The target was a PTS EIIA type-2 domain-containing protein from Lactobacillaceae. Its binding site was formed largely by helices, together with neighbouring strands and loops, and combined hydrophobic surface with charged and polar side chains.

Target sequence: MITSCRQEDALTELERAVTQQHVIDKPIDQLVDDIKKREQLGSTEIYPGIMMPHINEPYVNQTTVVVTRFTQQAKLLGHSGIRAAIFVLTNGATDALAEFMHLLVDPRPFEYLLDRHHTNADVKNYFIKGGEN

The binder was a nanobody (VHH), which began as: QVQLQESGGGLVQPGGSLTLSCAASGYTFRKYSMGWFRQAPGKENEGVAAINGGSIMITYADSVKGRFTISRDNAKDTVYLRMNSLKPEDTAIYYCASMVIPDIYTKGPDYWGQGTQVTVSS

Here is the predicted structure of the unmutated complex.
């Protein structure tokens, strides 16, 4: 799922996506707390201005990726200057998750994501097509 | 089937160096993240370092930052841990692990090697 938000609402966009698709078997506060706890152990920033907050827990019903792009640089999970977040929710390894993570082996997907000339639909198609744009 | 085999452990003096290797087989190595974990006598398993398939996402435990370097060679299906400035506290069995997300804090190695002993003693 690809969304855009103003500087303050990436966790709200995650919450909406998770609730609408019944992604988890626990209250949404548990998910948010687990994401925050993980970030306290070390930053999940994977590229300048891009974070990948993630969890791997049994209460996740299906592996879900939510990409949120900020219209302007934002603060997220205590980090400033953030342009996008790639939330990864999983309950274990799947071939689909491994293929998604394999797209992240070079900088091109990140540069595509950050280029504001690309619409949210363009970004979604890029990741669905395995980076062939 | 997935197989991970560690090598390169041994006895070394404090301040010394050692490089561990882990040979992988039975899956498409370059698509998966790899990690090193360790277990000291009487302690719980501890994440040490992780690296993604492209070597652009790398994580270290605070206790080893600046001293240890994780790397990988996708042509040889091998992951490495170069350990410098070794301390007695680094004494442990070191395990190679395969995972999807390159993170030592998130629950998640799917496959484990058998381990190799590193002992740091004068």
């Amino acid at each position: 799922m690809i969304t855009s938000c103003r500087q303050e609402d990436a966790l709200t966009e995650l919450e909406r996506a998770v609730t609408q698709q019944h992604v988890i078997d626990k209250p949404i506060d548990q998910l948010v707390d687990d994401i925050k706890k993980r970030e306290q152990l070390g930053s999940t920033e994977i590229y300048p201005g891009i974070m990948m907050p993630h969890i791997n827990e049994p209460y996740v019903n299906q592996t879900t990726v939510v990409v949120t792009r900020f219209t302007q640089q934002a603060k997220l999970l205590g980090h400033s200057g953030i342009r996008a977040a790639i939330f990864v929710l999983t309950n274990g390894a799947t071939d689909a998750l491994a293929e998604f993570m394999h797209l992240l082996v070079d900088p091109r997907p990140f540069e595509y994501l950050l280029d504001r000339h690309h619409t949210n639909a363009d970004v979604k198609n890029y990741f669905i097509k395995g980076g062939e744009n | 089937q997935v197989q991970l085999q560690e090598s390169g452990g041994g006895l070394v003096q404090p301040g010394g160096s050692l490089t561990l290797s882990c040979a992988a087989s039975g899956y498409t190595f370059r698509k998966y993240s790899m990690g090193w974990f360790r277990q000291a006598p009487g302690k719980e398993n501890e994440g040490v370092a992780a690296i993604n398939g492209g070597s652009i996402m790398i994580t270290y435990a605070d206790s080893v930052k600046g001293r240890f370097t994780i790397s990988r060679d996708n042509a040889k299906d091998t992951v490495y841990l170069r350990m410098n400035s070794l301390k007695p506290e680094d004494t442990a069995i070191y395990y190679c692990a395969s995972m999807v997300i390159p993170d030592i804090y998130t629950k998640g190695p799917d496959y484990w090697g058998q381990g190799t002993q590193v002992t740091v003693s004068s």

Residues are numbered sequentially along each chain, without an antibody scheme. All structures and binding outcomes were model predictions, and experiments might show otherwise.

Initially, the binder's CDR1 lay against target A98, E99 and H102, and CDR2 against target I46 and L104 to D106. CDR3 reached from target A93, L97 and M101 across H54 and N56 to R38 and L41. Each mutant was compared with the parent sequence, meaning the best binder up to that point.

## Mutant 1: R30P, V100I, D110Y

Binder V100 rested on target A93, L97 and M101, while R30 and D110 only grazed target H102 and A93, respectively. The mutant came out ahead in the prediction and became the parent sequence. I100 additionally reached target A98, whereas P30 remained marginal and Y110 made no stable contact. Fuller hydrophobic packing may have helped, but no substitution was isolated.

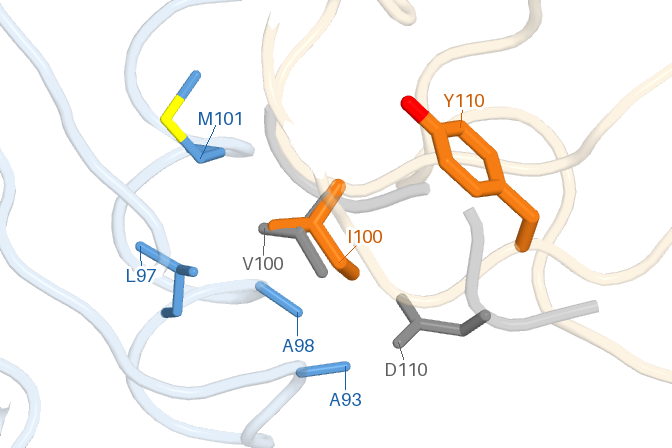
V100I and D110Y beside target A93, L97, A98 and M101, with old side chains gray, new ones orange and target residues blue. Dashes in these pictures mark polar contacts in a single prediction; the text follows the consensus of the predictions, so the two can differ.

## Mutant 2: I56F, I100L, T106N

Binder I56 lay on target V105 and D106, I100 covered the patch around target L97, and T106 hydrogen-bonded to target H54. The prediction put this mutant about level with the parent sequence, which was retained. F56 spread onto target L104, P107 and F110, but L100 touched less and N106 lost the hydrogen bond, so gains and losses may have cancelled.

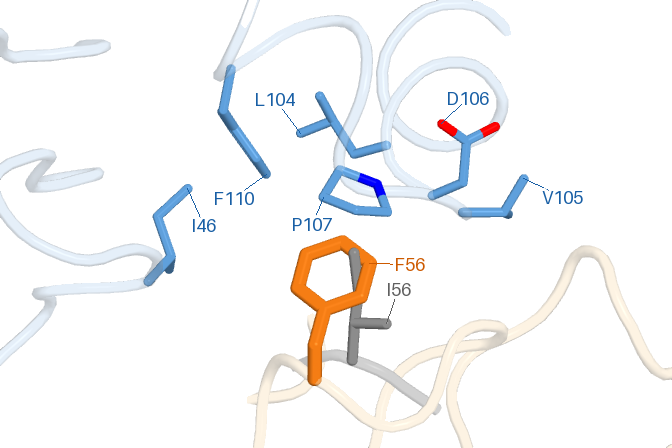
I56F among target I46, L104 to P107 and F110.

## Mutant 3: P30W, I56F, I100L, G108D

Binder P30 and G108 only brushed target H102 and N56, respectively, and I56 and I100 sat as before. This combination came out ahead in the prediction and was carried forward. W30 met target V105, F56 covered target Y47, L104 to P107 and F110, and L100 kept the whole patch. D108 stayed peripheral. The added aromatic packing plausibly outweighed the hydrogen bonds lost by binder T106 and K107, although the credit could not be divided.

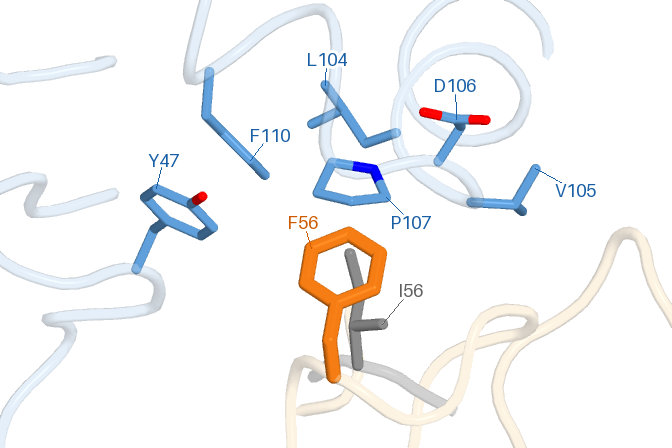
I56F among target Y47, L104 to P107 and F110.

## Mutant 4: M57A

Binder M57 leaned on target I46, L104 and F110. Alanine came out ahead in the prediction and entered the parent sequence. A57 touched only target I46, so contacts alone did not explain the gain. Methionine may have crowded neighbouring F56, or been costly to immobilise.

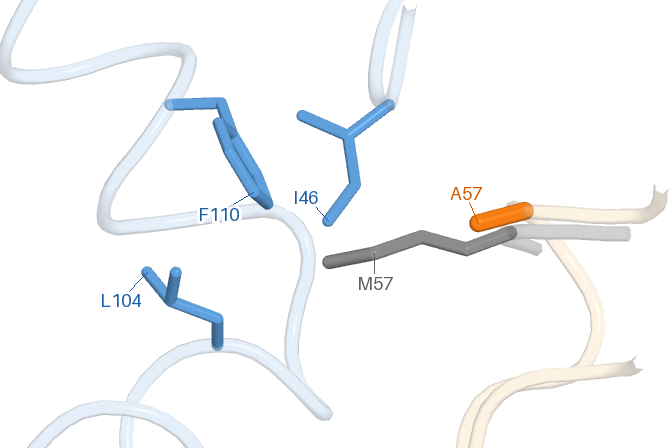
M57A beside target I46, L104 and F110.

## Mutant 5: K31Q, Y32N, G54M, Y105S

Binder K31 and Y32 contacted target H102, and G54 skimmed target V105. Y105 lay against target R38 and L41, hydrogen-bonding to the latter's backbone. In the prediction the mutant fell far behind. No reliable binding pose emerged, leaving the loss of aromatic packing as one possible cause.

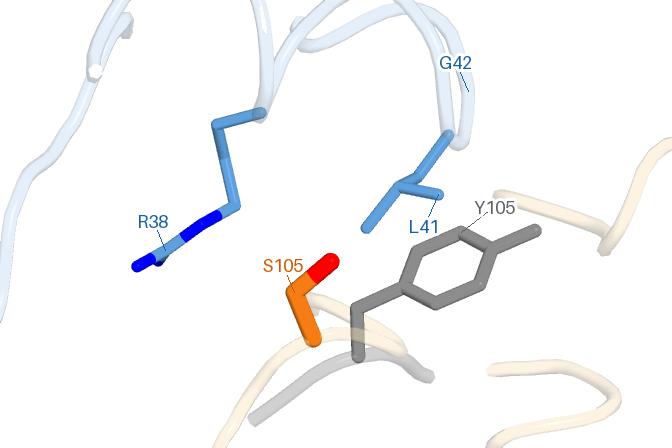
Y105S near target R38, L41 and G42.

## Mutant 6: D103N

Binder D103 formed a salt bridge with target R38 and a hydrogen bond with target H54. This substitution alone came out far behind in the prediction, and the binder could not be placed confidently. Because asparagine keeps roughly the shape of aspartate but lacks its charge, the salt bridge probably anchored CDR3.

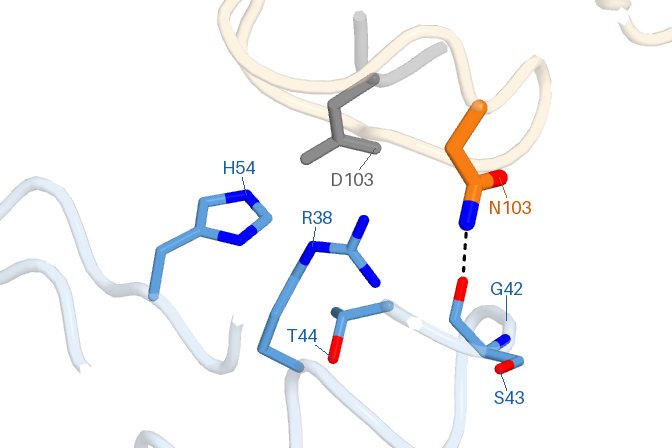
D103N near target R38, G42 to T44 and H54.

## Mutant 7: F56T

Binder F56 nestled among target Y47, V105, D106, P107 and F110. Threonine left the design far behind in the prediction. It merely grazed target I46, L104 and P107, and was probably too small and polar for this mostly hydrophobic surface.

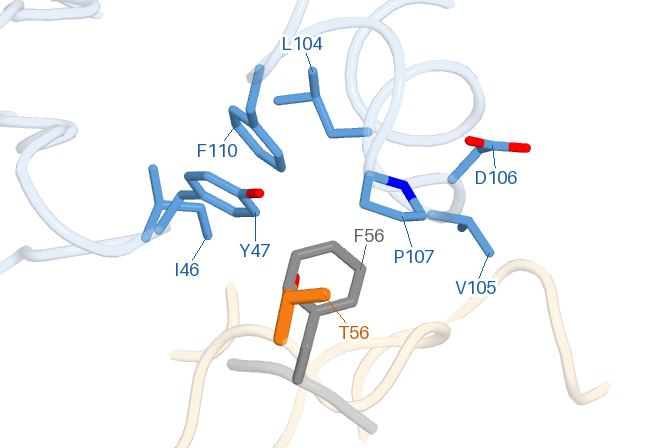
F56T among target I46, Y47, L104 to P107 and F110.

## Mutant 8: Y32L, N52Q, G53F, A57P

Binder Y32 touched target H102 and A57 touched target I46, while N52 and G53 brushed target V105. The mutant came out far behind in the prediction. Q52 hydrogen-bonded to the backbone of target M101 and F53 met target V105, but the binder shifted and CDR1 lost its contacts. Added bulk in CDR2 may have displaced it.

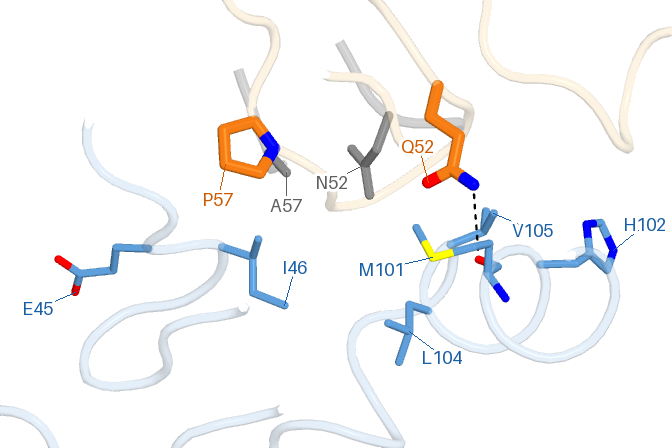
N52Q and A57P near target I46, M101, L104 and V105.

## Mutant 9: G53R

Binder G53 had only marginal contact with target V105. The prediction placed arginine far behind. R53 hydrogen-bonded to target H102 and the M101 backbone, yet binder K31 and Y32 lost target H102, and W30 moved off target V105. The new side chain apparently competed with CDR1 for the same surface.

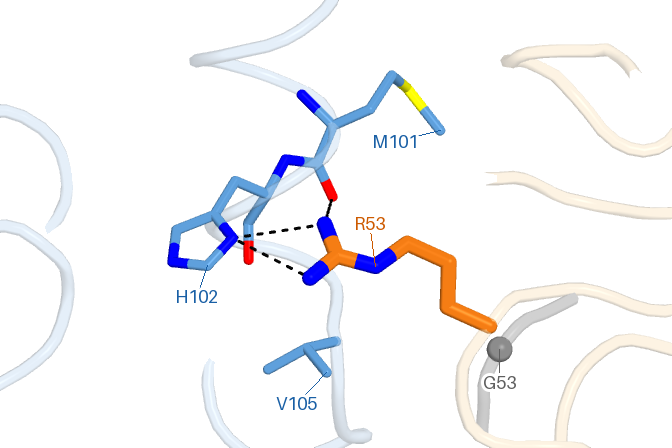
G53R beside target M101, H102 and V105.

## Mutant 10: G53I, F56I, D108Y, Y110W

Binder G53 and F56 sat as described, and in this parent sequence D108 and Y110 hydrogen-bonded to target N56 and the A93 backbone, respectively. The mutant finished far behind in the prediction. Both bonds disappeared, I56 covered less surface, and I53 took over CDR1 contacts on target H102 and V105, again suggesting crowding.

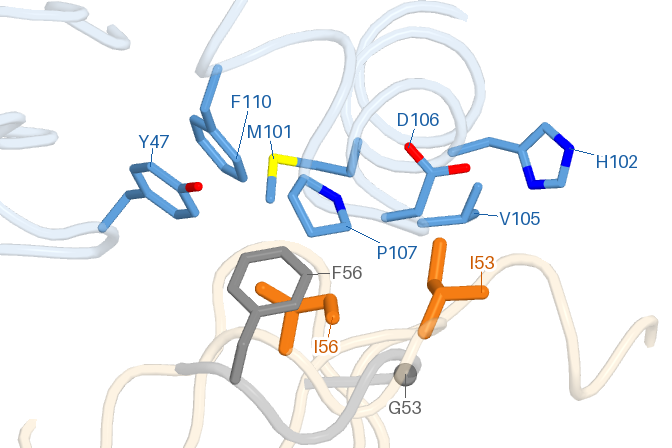
F56I and G53I near target Y47, H102, V105 to P107 and F110.

## Mutant 11: K31R, G54K, P102Y

Binder K31 rested on target H102 and P102 on target I46, with G54 close to target V105. Together the substitutions came out far behind in the prediction. Without a dependable pose, contacts offered no explanation, though replacing glycine and proline could have altered loop shape.

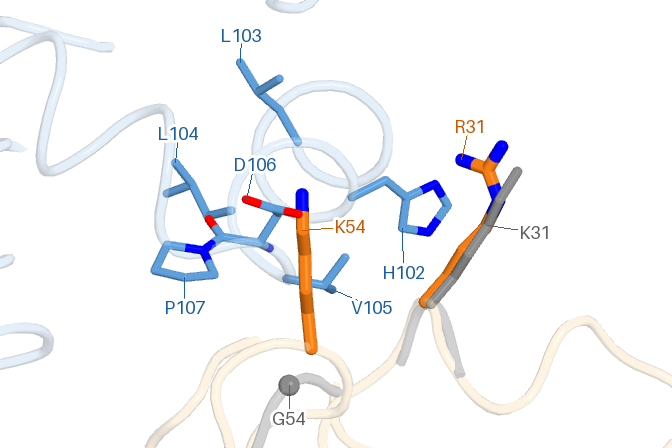
K31R and G54K, laid onto the parent's pose, near target H102 to P107.

## Mutant 12: Y110D

Binder Y110 lay against target A93 and hydrogen-bonded to its backbone. Reverting to aspartate came out roughly even in the prediction, and tyrosine was kept. D110 made no lasting contact, and binder K107 lost its bonds to target N56 and E57, implying that this edge contributed little.

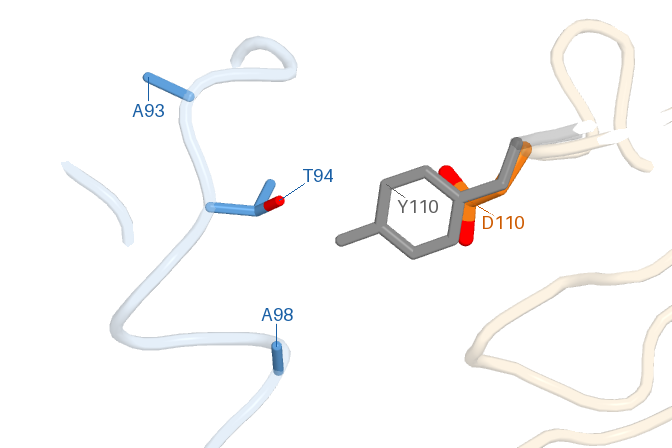
Y110D beside target A93, T94 and A98.

## Mutant 13: N52V, F56H, A57T, D108L

Binder N52 skimmed target L104 and V105, F56 filled its hydrophobic patch, A57 touched target I46, and D108 bonded to target N56. The prediction left this mutant far behind. L108 packed broadly, from target N56 to L97, but H56 kept only target P107, and V52 and T57 were marginal. The CDR3 gains seemingly could not offset the losses, notably in CDR2.

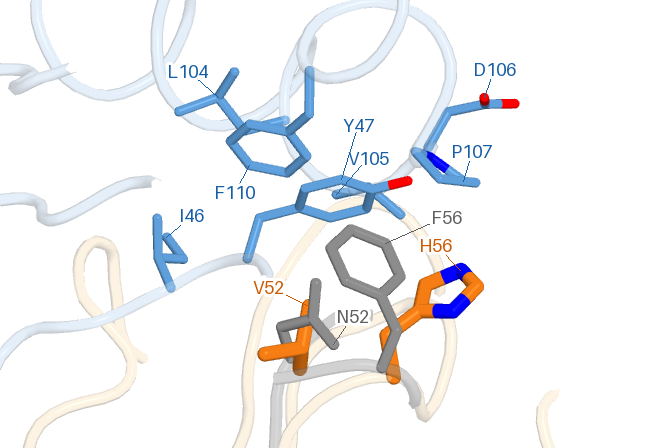
F56H and N52V among target I46, Y47, L104 to P107 and F110.

## Mutant 14: Y32L, G54D, L100I

Binder Y32 contacted target H102, G54 grazed target V105, and L100 covered the patch around target L97. This set came out far behind in the prediction. I100 preserved that packing, but L32 disengaged, and D54 met target V105 and D106 as W30 lost its contact. The first two substitutions were therefore the likelier causes.

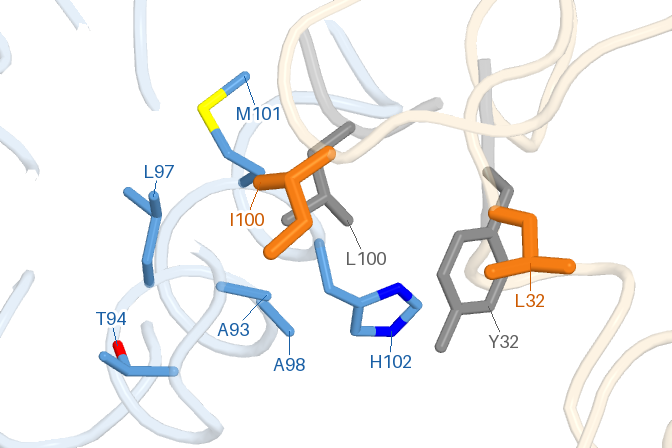
L100I and Y32L near target A93, L97, A98, M101 and H102.

## Mutant 15: Y105D

Binder Y105 lay across target R38 and L41. Aspartate came out behind in the prediction. It formed a salt bridge with target R38 and still touched L41, but lost the backbone hydrogen bond. With binder D103 already pairing with that arginine, another charge was probably worth less than the tyrosine ring and its bond.

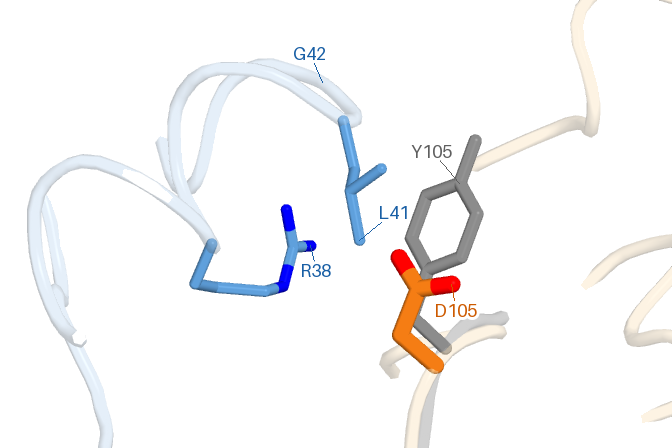
Y105D near target R38, L41 and G42.

## Mutant 16: K31H, G53L, F56H, D103N

Binder K31 touched target H102, G53 and F56 adjoined target V105, and D103 paired with target R38. The mutant ended far behind in the prediction, with no credible pose. D103N had done as much alone, so the other effects could not be judged.

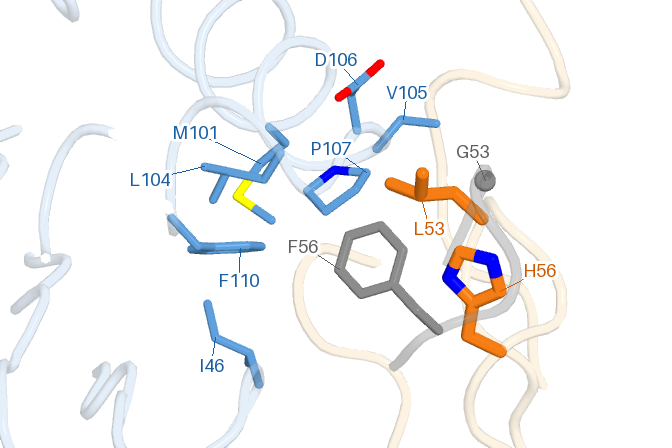
F56H and G53L near target I46, M101, L104 to P107 and F110.

## Mutant 17: Y32A, N52S, K107R, Y110W

Binder Y32 met target H102, N52 brushed target L104 and V105, K107 bonded to target N56 and E57, and Y110 to target A93. These substitutions came out far behind in the prediction. W110 lay on target A93 and A98, but the other three made no stable contact. Since the K107 bonds had seemed dispensable in mutant 12, losing Y32 or N52 may have mattered more.

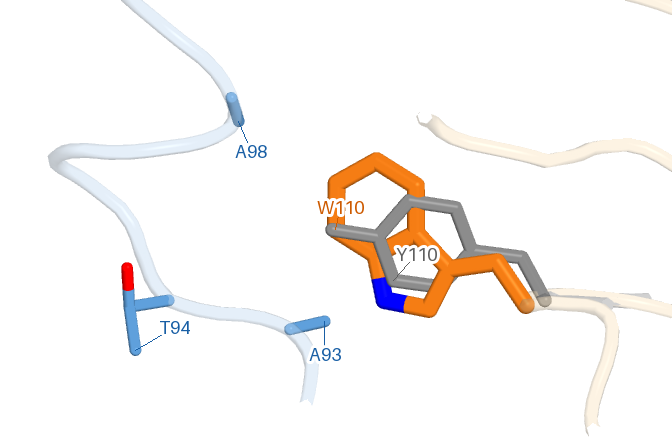
Y110W beside target A93, T94 and A98.

## What the predictions favored

The best design was mutant 4, with the sequence: QVQLQESGGGLVQPGGSLTLSCAASGYTFWKYSMGWFRQAPGKENEGVAAINGGSFAITYADSVKGRFTISRDNAKDTVYLRMNSLKPEDTAIYYCASMLIPDIYTKDPYYWGQGTQVTVSS

It carried R30W, I56F, M57A, V100L, G108D and D110Y, and came out far ahead of the starting design in the prediction, with a confidently modelled interface.

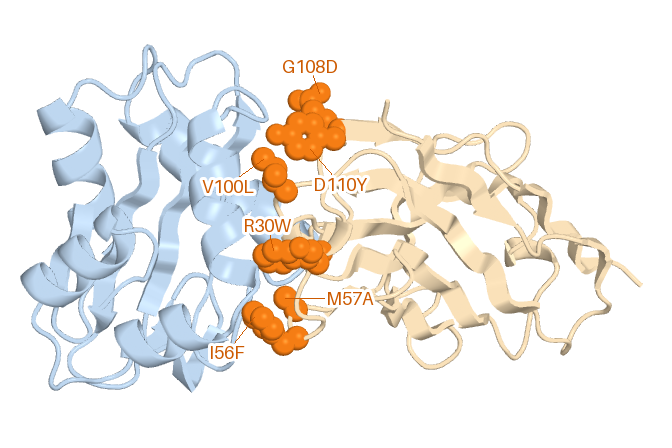
The final complex, with the target pale blue, the binder pale orange and side chains that differ from the start as orange spheres.

The predictions most clearly favored two anchors on the binder: a negative charge at 103, facing target R38 and H54, and a large hydrophobic ring at 56, against target Y47, P107 and F110. They also preferred small alanine to methionine at binder position 57, and tyrosine to aspartate at 105. Leucine or isoleucine at 100 covered the patch around target L97, while binder position 110 tolerated tyrosine or aspartate. Support for aromatics at binder positions 30 and 32, and for glycine at 54, came only from combined substitutions.

The changes to avoid in the binder were neutralising D103, making F56 smaller or more polar, and adding bulk at G53. New contacts that displaced CDR1 from target H102 and V105 consistently accompanied weaker predicted binding.